Designing an antibody Fv against a DUF4287 protein

The target is a DUF4287 domain-containing protein from Bacteroidota.

Target sequence (residues cited without a chain label): MNKINLTAYYATIKKKTGKTPGDFKTLAITKGYFENGILKPTIKAAEVIAWLKADFGLGHGHSLAIYHSLKEDVGQA

Starting heavy (HC) and light (LC) chains, each numbered sequentially: VH: EVQLQQSGAELVKPGASVKLSCTASGFTITDYNIHWVKQRPEQGLEWIGRINTKDGDTRYDPKFQGKATITADTSSNSAYLQVSSLTSEDTAVYYCARLSFFSVRMDYWGQGTSVTVSS VL: DIQMTQTTSSLSASLGDRVTISCRASQDIRDVLNWYQQKPDGTVKLLIYYAELLQSGVPSRFSGSGSGTDYSLTISNLEQEDVATYFCQQVYRLPLTFGGGTKLEIK

The predicted pose of the binder on its target:
Amino acid sequence: MNKINLTAYYATIKKKTGKTPGDFKTLAITKGYFENGILKPTIKAAEVIAWLKADFGLGHGHSLAIYHSLKEDVGQA
Amino acid sequence: EVQLQQSGAELVKPGASVKLSCTASGFTITDYNIHWVKQRPEQGLEWIGRINTKDGDTRYDPKFQGKATITADTSSNSAYLQVSSLTSEDTAVYYCARLSFFSVRMDYWGQGTSVTVSS
Amino acid sequence: DIQMTQTTSSLSASLGDRVTISCRASQDIRDVLNWYQQKPDGTVKLLIYYAELLQSGVPSRFSGSGSGTDYSLTISNLEQEDVATYFCQQVYRLPLTFGGGTKLEIK
């Protein structure tokens, strides 16, 4: 994983929205996207991206960055 | 235009080593992990391993530990795969691909390098 | 290691058909699955990522679906250019693994 690219993306997201990946996780939990500490199997990438675009005005790439942060257990490819 | 340009076909003898190159254009290689994939004739795709081009960290499928060595050279915007102690099982097409961060996808692949190991 | 299985190794269909290619993982991969097209000349192209998201520049007649261990790629309105081998790939855990591929031919 290229850590410099992650840091820059999250910094831009925080500048635009005032929110960190942790803040978005809290919001996703409140929205009912999580069960037993992980994203529900029924919550697909497209739904999360649509939510982030609609409610926070994020572009596709920034929305993917937040979706990736919600998938905390993905290996380091 | 994003491209990964791979080195030309190789005809090599058993027991030798071969070093294949993968040169990026249209992006800076240190922004992506570079992966190597093997495809033997009439067989599927096998992941060999990858390199984090910024810090040099490598990860390999255990089947290729000691067989394959992945390196990168940031000054030439290139990654390399060395395959050692060649046997007929190493006859294959070898691909490089970059991995797009956040989406965990190999969005651009090189054209492949054919390696033929012959007696 | 996570095994990826494509039980159909070859498939023959007609122009304009809809085909579905299946892919099964040996354990839950949480939608972290990609689909690739390999043309006869060896060119490899990404089609679908995160199980269902369409890669930029890929025709909308390609779609992905599934969850957990069971995934599929659907190609609607088959065209001659779709003659290729299709591979699924999990990117959830190292080592990364591919399905065995499904070769699509137009009869």

Every structure and binding effect described here is a computational prediction, not a measurement.

Step 1. Once HC threonine 30 to aspartate, HC histidine 35 to tyrosine, LC arginine 30 to glutamine and LC tyrosine 50 to leucine are made, the predicted interaction is severely undermined. The variant cannot be placed reliably. Losing LC Arg30's salt bridge to Asp73 may contribute, but no change is isolated. The starting antibody remains the working design.

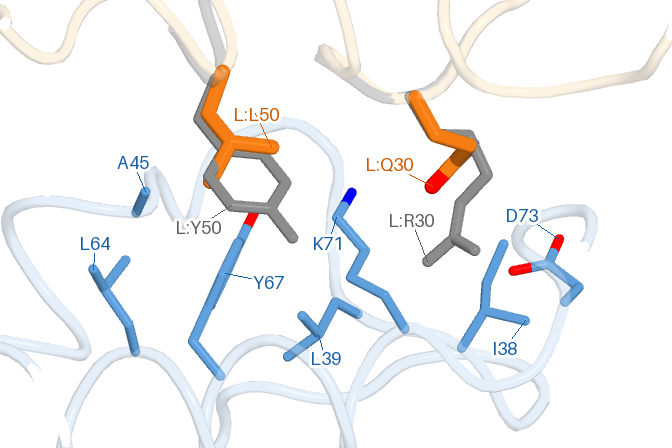
LC arginine 30 to glutamine and tyrosine 50 to leucine, overlaid on the earlier pose near Asp73 and Tyr67, with old side chains gray, new ones orange and target residues blue. These views use one predicted model apiece and draw its polar contacts as dashes; the text goes by what most predictions agree on, which may be fewer bonds.

Step 2. LC leucine 53 to phenylalanine with LC tyrosine 92 to leucine is predicted to impair binding greatly. No dependable complex emerges. Phenylalanine may crowd the spot LC Leu53 fills against Ala45, Ala46 and Ile49, and leucine cannot reproduce LC Tyr92's side-chain hydrogen bond to Asp73.

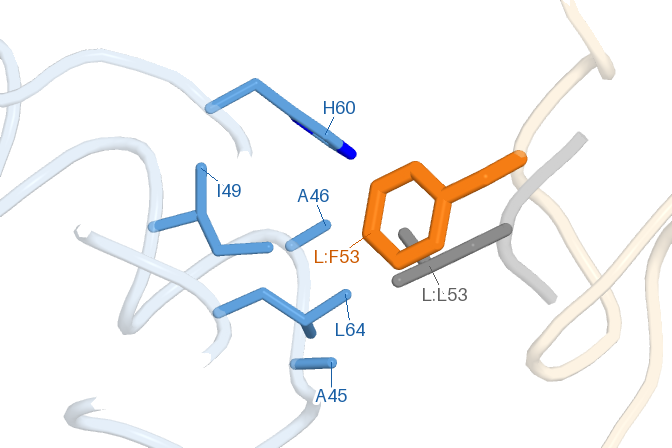
LC leucine 53 to phenylalanine beside Ala45, Ala46 and Ile49.

Step 3. The mutant carrying LC glutamate 52 to tryptophan and LC leucine 94 to valine is expected to bind far less avidly than the working design. The original residues rest against Lys44 and against Gln76 and Ala77, respectively. Removing an acid beside a lysine could be costly, though the variant's position is too uncertain to tell.

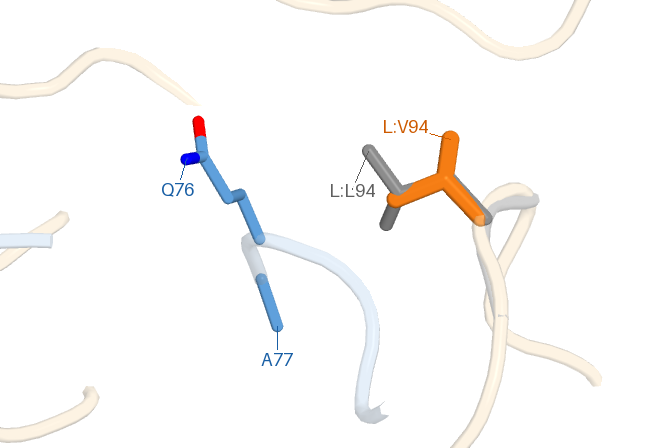
LC leucine 94 to valine, overlaid on the earlier pose beside Gln76 and Ala77.

Step 4. HC lysine 54 to leucine, phenylalanine 102 to proline and serine 103 to asparagine, against the working design: predicted advantage to the variant. HC Phe102 lies against Leu6, Tyr9, Ala65 and His68; proline instead meets Leu64 and His68, forming a backbone hydrogen bond with the latter. HC Asn103 reaches Asn2 and Leu6, while position 54 lets go of Ile4. Proline's rigid ring may brace the CDR-H3 loop, though the credit is shared. All three changes are carried forward.

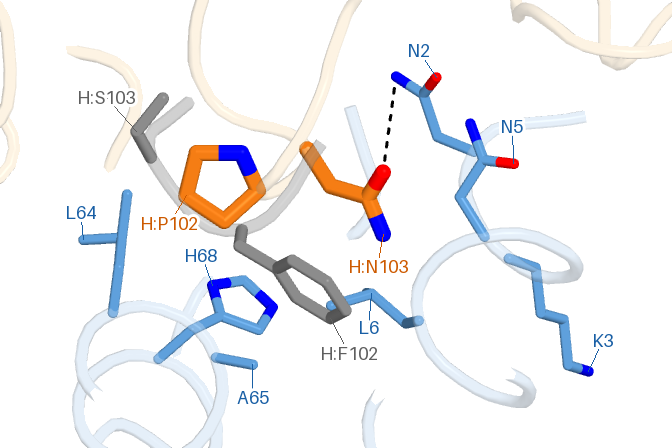
HC phenylalanine 102 to proline and serine 103 to asparagine near Asn2, Leu6, Leu64 and His68.

Step 5. With HC aspartate 31 to asparagine, HC tyrosine 32 to glutamine, HC leucine 54 to valine and LC arginine 93 to asparagine, predicted affinity falls. HC Asn31 gains a hydrogen bond to Asn5, but HC Tyr32's contact with Asn2 disappears, as do LC Arg93's salt bridge and hydrogen bond to Asp73. These losses apparently outweigh the gain.

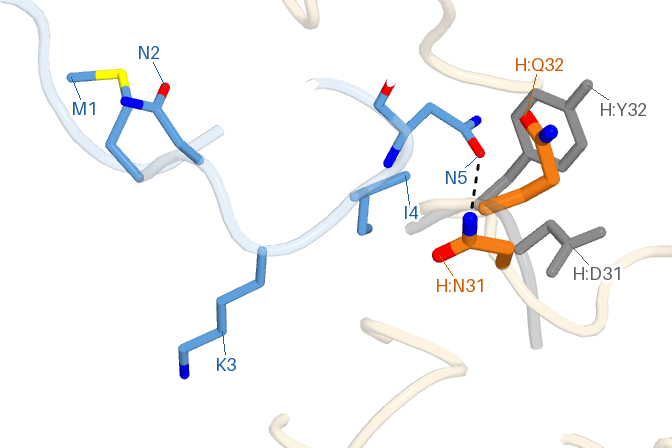
HC aspartate 31 to asparagine and tyrosine 32 to glutamine beside Asn2, Ile4 and Asn5.

Step 6. Introducing HC arginine 105 to glycine and LC tyrosine 50 to valine increases predicted affinity. The smaller LC Val50 still touches Tyr67 but gives up tyrosine's hydrogen bond to His68. Neither residue at HC 105 holds a steady contact. The binder shifts, bringing HC Leu54 against Ile4 and HC Leu99 against Met1, so the benefit may come from reseating the interface. Both changes are kept.

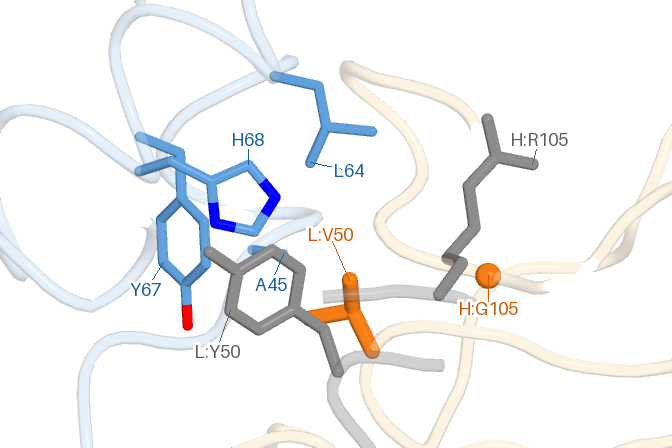
LC tyrosine 50 to valine and HC arginine 105 to glycine, with Leu64, Tyr67 and His68.

Step 7. Once HC proline 102 to glutamate, HC asparagine 103 to arginine, LC tyrosine 49 to phenylalanine and LC leucine 96 to lysine are made, the modelled interaction is badly undermined. No trustworthy arrangement results. Charges replace HC Pro102, now nestled among Tyr9, Gly61, Leu64 and Ala65, and LC Leu96, beside Ala77. Burying them is probably unfavorable, and LC Phe49 lacks the hydroxyl for bonding to His60.

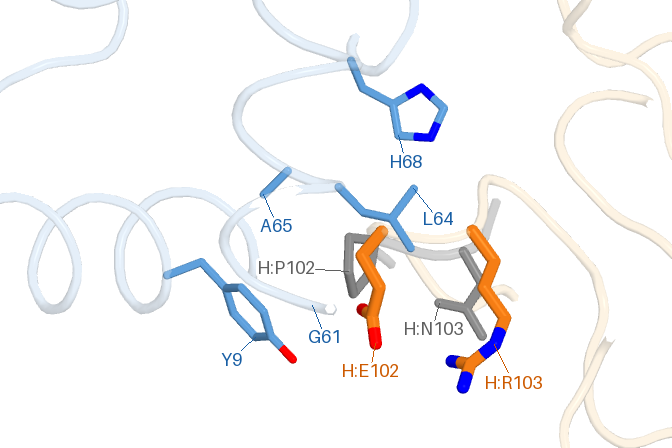
HC proline 102 to glutamate and asparagine 103 to arginine near Tyr9, Leu64 and Ala65.

Step 8. Combining HC leucine 54 to serine, HC phenylalanine 101 to tyrosine, LC valine 32 to isoleucine and LC leucine 94 to histidine is predicted to improve binding. HC Phe101 touches Met1, Leu6, Tyr9, Ala65 and Val74; tyrosine lies along Lys3 to Leu6 and hydrogen-bonds to the backbones of Val74 and Ala77, bridging the target's two ends. Backbone pairing appears between HC Tyr101 and Lys3, and between HC Asp31 and both Lys3 and Ile4.

LC His94 bonds to the Gln76 backbone, LC 32 trades Asp73 for Val74, and HC Ser54 only grazes Ile4. Satisfying exposed backbone groups plausibly explains the gain. All four changes enter the working design.

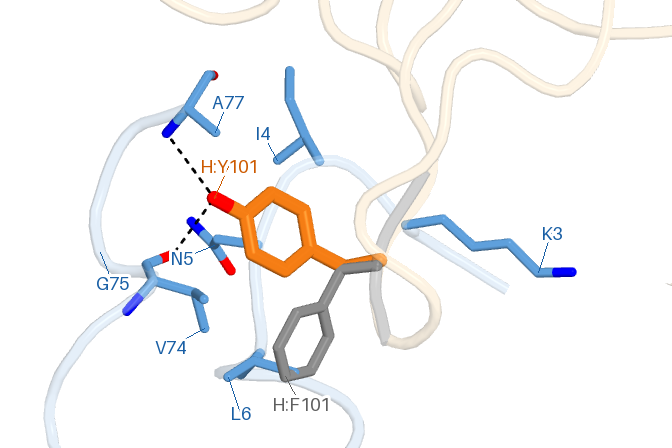
HC phenylalanine 101 to tyrosine among Lys3, Ile4, Leu6, Val74 and Ala77.

Step 9. The mutant with HC aspartate 31 to asparagine, HC asparagine 52 to aspartate, HC threonine 53 to leucine and LC histidine 94 to serine is expected to bind less avidly. HC Asp52 gains a salt bridge to Lys3 and a hydrogen bond to Asn2, yet HC 31 and 101 lose their backbone pairing and LC 94 its bond to Gln76. The new charge pair seems insufficient compensation.

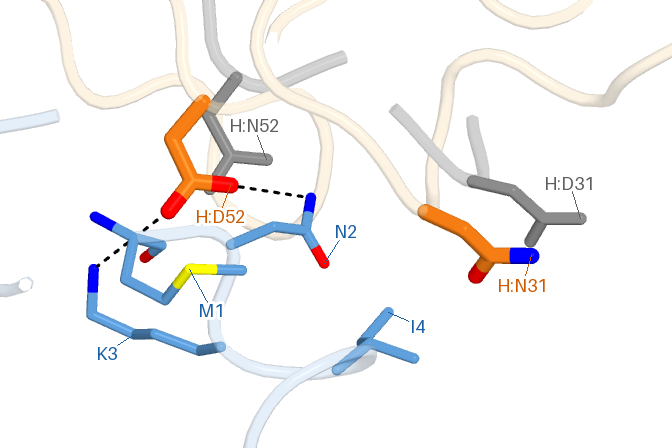
HC aspartate 31 to asparagine and asparagine 52 to aspartate beside Asn2, Lys3 and Ile4.

Step 10. HC aspartate 31 to tyrosine and LC arginine 93 to asparagine, against the working design: a large predicted advantage to the working design. HC Tyr31 exchanges the pairing with Lys3 and Ile4 for a backbone hydrogen bond to Asn5. LC Arg93 only brushes Asp73 by this stage, so the HC change is the likelier cause.

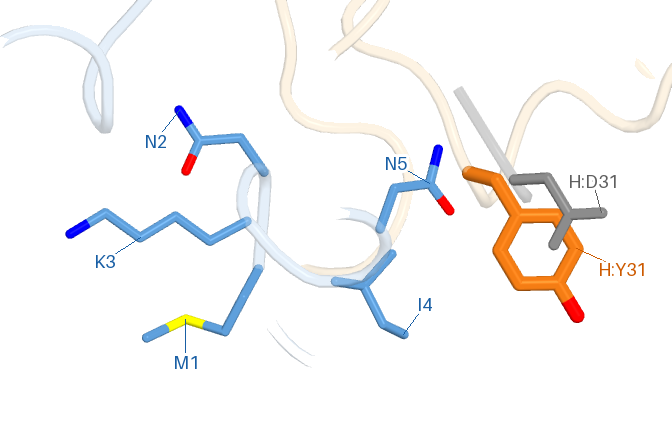
HC aspartate 31 to tyrosine beside Lys3, Ile4 and Asn5.

Step 11. With LC tyrosine 49 to asparagine and LC glutamate 52 to lysine, predicted affinity falls steeply. The binder finds no reliable position. Asparagine is probably too short to replace the framework tyrosine against His60 and Leu64, while the new lysine may repel Lys44.

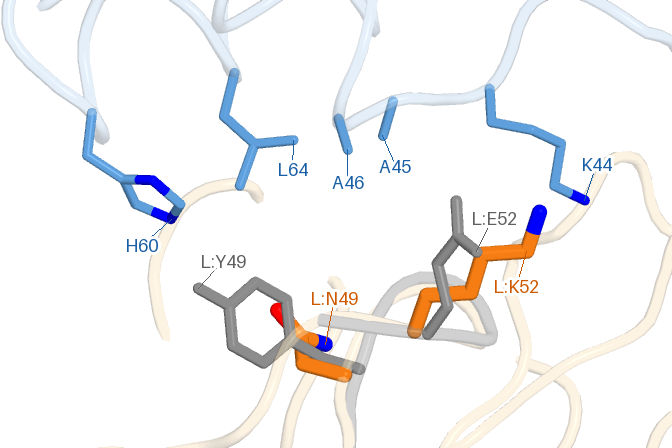
LC tyrosine 49 to asparagine and glutamate 52 to lysine, overlaid on the earlier pose near Lys44, His60 and Leu64.

Step 12. Introducing HC threonine 30 to leucine, HC proline 102 to leucine, LC isoleucine 32 to valine and LC leucine 53 to tryptophan sharply decreases predicted affinity. The complex is left uncertain. Leucine lacks proline's backbone constraint, and tryptophan, like phenylalanine in step 2, may be too bulky beside Ala45.

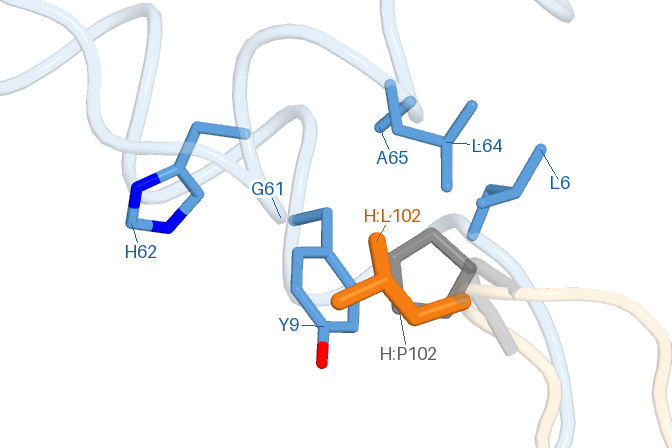
HC proline 102 to leucine, overlaid on the earlier pose near Tyr9, Leu64 and Ala65.

Step 13. Once HC tyrosine 101 to phenylalanine and LC histidine 94 to aspartate are made, the predicted interaction is greatly weakened. The binder shifts: HC Phe101 touches only Met1, LC Asp94 loses hold of Gln76 and Ala77, and HC Asp31's backbone pairing vanishes. This suggests that the tyrosine hydroxyl matters, although the histidine is removed simultaneously.

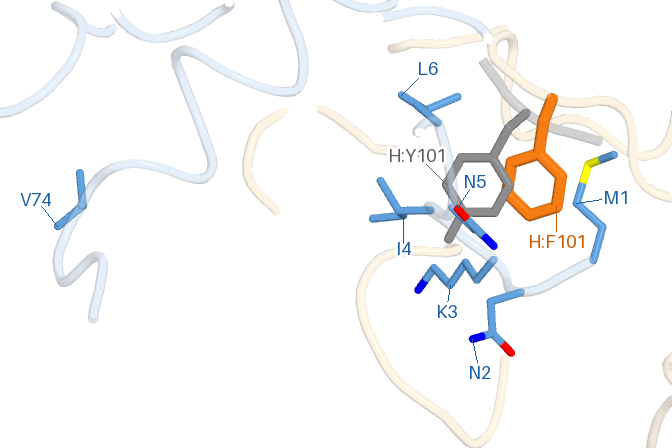
HC tyrosine 101 to phenylalanine near Met1, Lys3 and Val74.

Step 14. Changing HC asparagine 33 to aspartate, serine 54 to glutamate and asparagine 103 to leucine is predicted to impair binding severely. HC Asp33 forms a salt bridge with Lys3, and HC Leu103 reaches Tyr67, His68 and Val74. However, the binder moves, and HC 31 and 33 lose their hydrogen bonds to the Ile4 backbone. As in step 9, pairing an acid with Lys3 appears a poor trade.

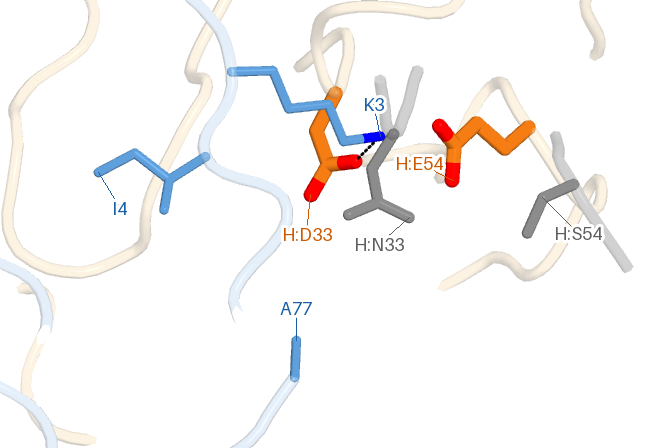
HC asparagine 33 to aspartate and serine 54 to glutamate beside Lys3 and Ile4.

Step 15. The mutant bearing HC leucine 99 to alanine and LC glutamate 52 to proline is expected to bind much less avidly. Its placement is unresolved. Alanine may leave a gap beside Ala77, while proline removes the acid near Lys44 and could distort CDR-L2.

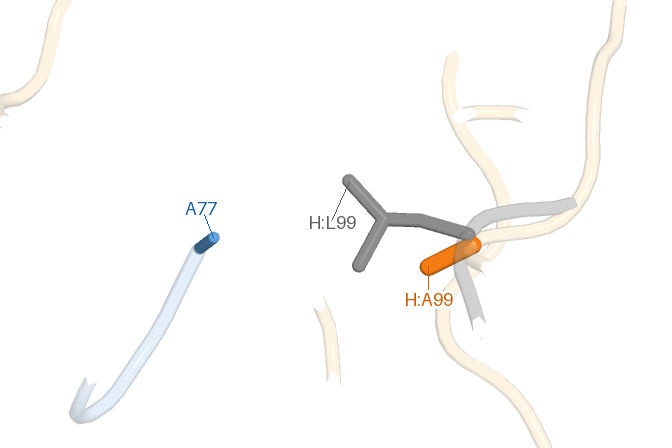
HC leucine 99 to alanine, overlaid on the earlier pose beside Ala77.

Step 16. HC aspartate 31 to methionine, HC proline 102 to alanine, LC aspartate 31 to tyrosine and LC histidine 94 to serine, against the working design: the prediction strongly favors the working design. With no credible complex, the cause is unclear, but the changes remove LC Asp31's salt bridge to Lys44 and replace residues hydrogen-bonded to Lys3, Ile4, His68 and Gln76.

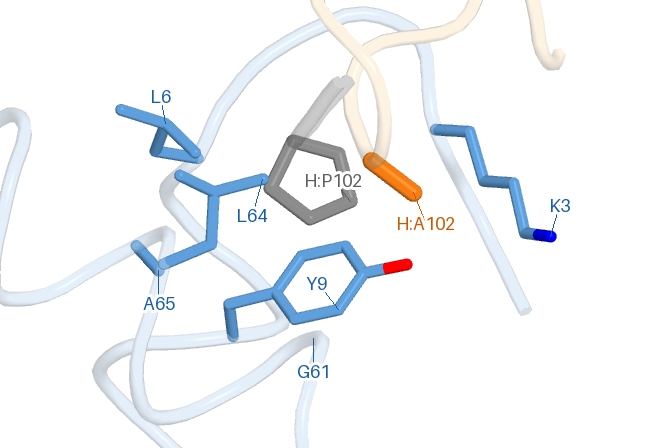
HC proline 102 to alanine, overlaid on the earlier pose near Tyr9, Leu64 and Ala65.

Step 17. With HC tyrosine 101 to asparagine, HC proline 102 to tyrosine, LC aspartate 31 to leucine and LC valine 50 to tyrosine, predicted affinity drops sharply. No binding geometry can be trusted. Losing both the central CDR-H3 pair and the salt bridge to Lys44 is a plausible explanation.

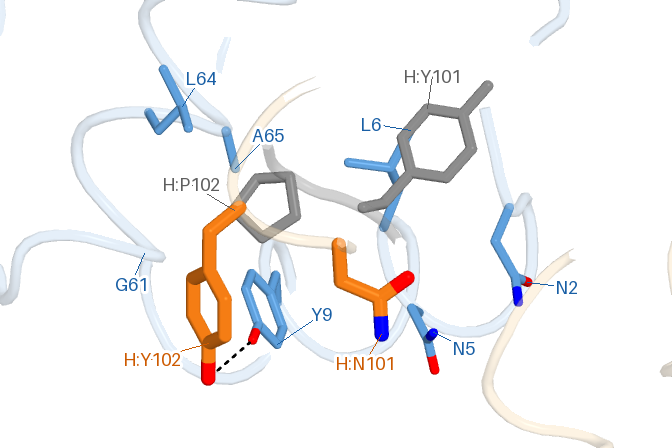
HC tyrosine 101 to asparagine and proline 102 to tyrosine near Leu6, Tyr9 and Leu64.

The best design overall comes from step 8 and combines the changes of steps 4, 6 and 8. It is predicted to bind far better than the starting antibody, with a confidently modelled interface.

Final sequences: VH: EVQLQQSGAELVKPGASVKLSCTASGFTITDYNIHWVKQRPEQGLEWIGRINTSDGDTRYDPKFQGKATITADTSSNSAYLQVSSLTSEDTAVYYCARLSYPNVGMDYWGQGTSVTVSS VL: DIQMTQTTSSLSASLGDRVTISCRASQDIRDILNWYQQKPDGTVKLLIYVAELLQSGVPSRFSGSGSGTDYSLTISNLEQEDVATYFCQQVYRHPLTFGGGTKLEIK

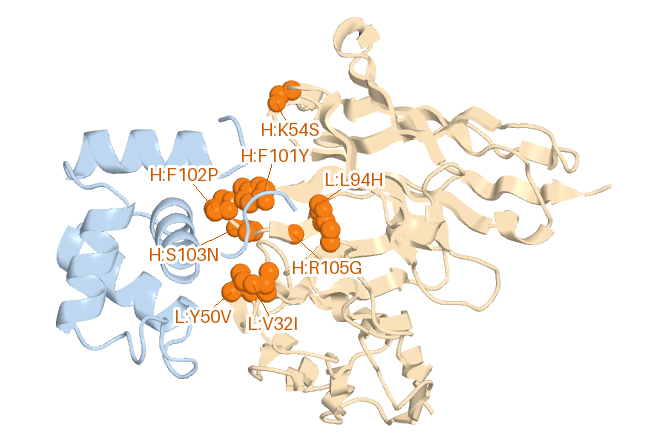
The final complex, with the target pale blue, the binder pale orange and side chains that differ from the start as orange spheres.

Because changes always come in groups, the preferences at individual positions are inferences. The predictions favor a binder that hydrogen-bonds to both ends of the target: HC Asp31 and Asn33 along Lys3 and Ile4, HC Arg50 and LC His94 at Gln76, and a hydroxyl-bearing aromatic, HC Tyr101, between them. The helical surface around Tyr9 and Leu64 suits compact, rigid HC Pro102. Aliphatic side chains suit HC 99 at Ala77, LC 32 at Val74, LC 50 at Tyr67 and LC 53 at Ala45. LC Tyr49 supplies a hydrogen bond to His60, and the acids at LC 31 and 52 complement Lys44.

The predictions argue against replacing HC Pro102 or Asp31, placing bulky aromatics at LC 53, removing the acids near Lys44, or trading backbone hydrogen bonds for a salt bridge to Lys3.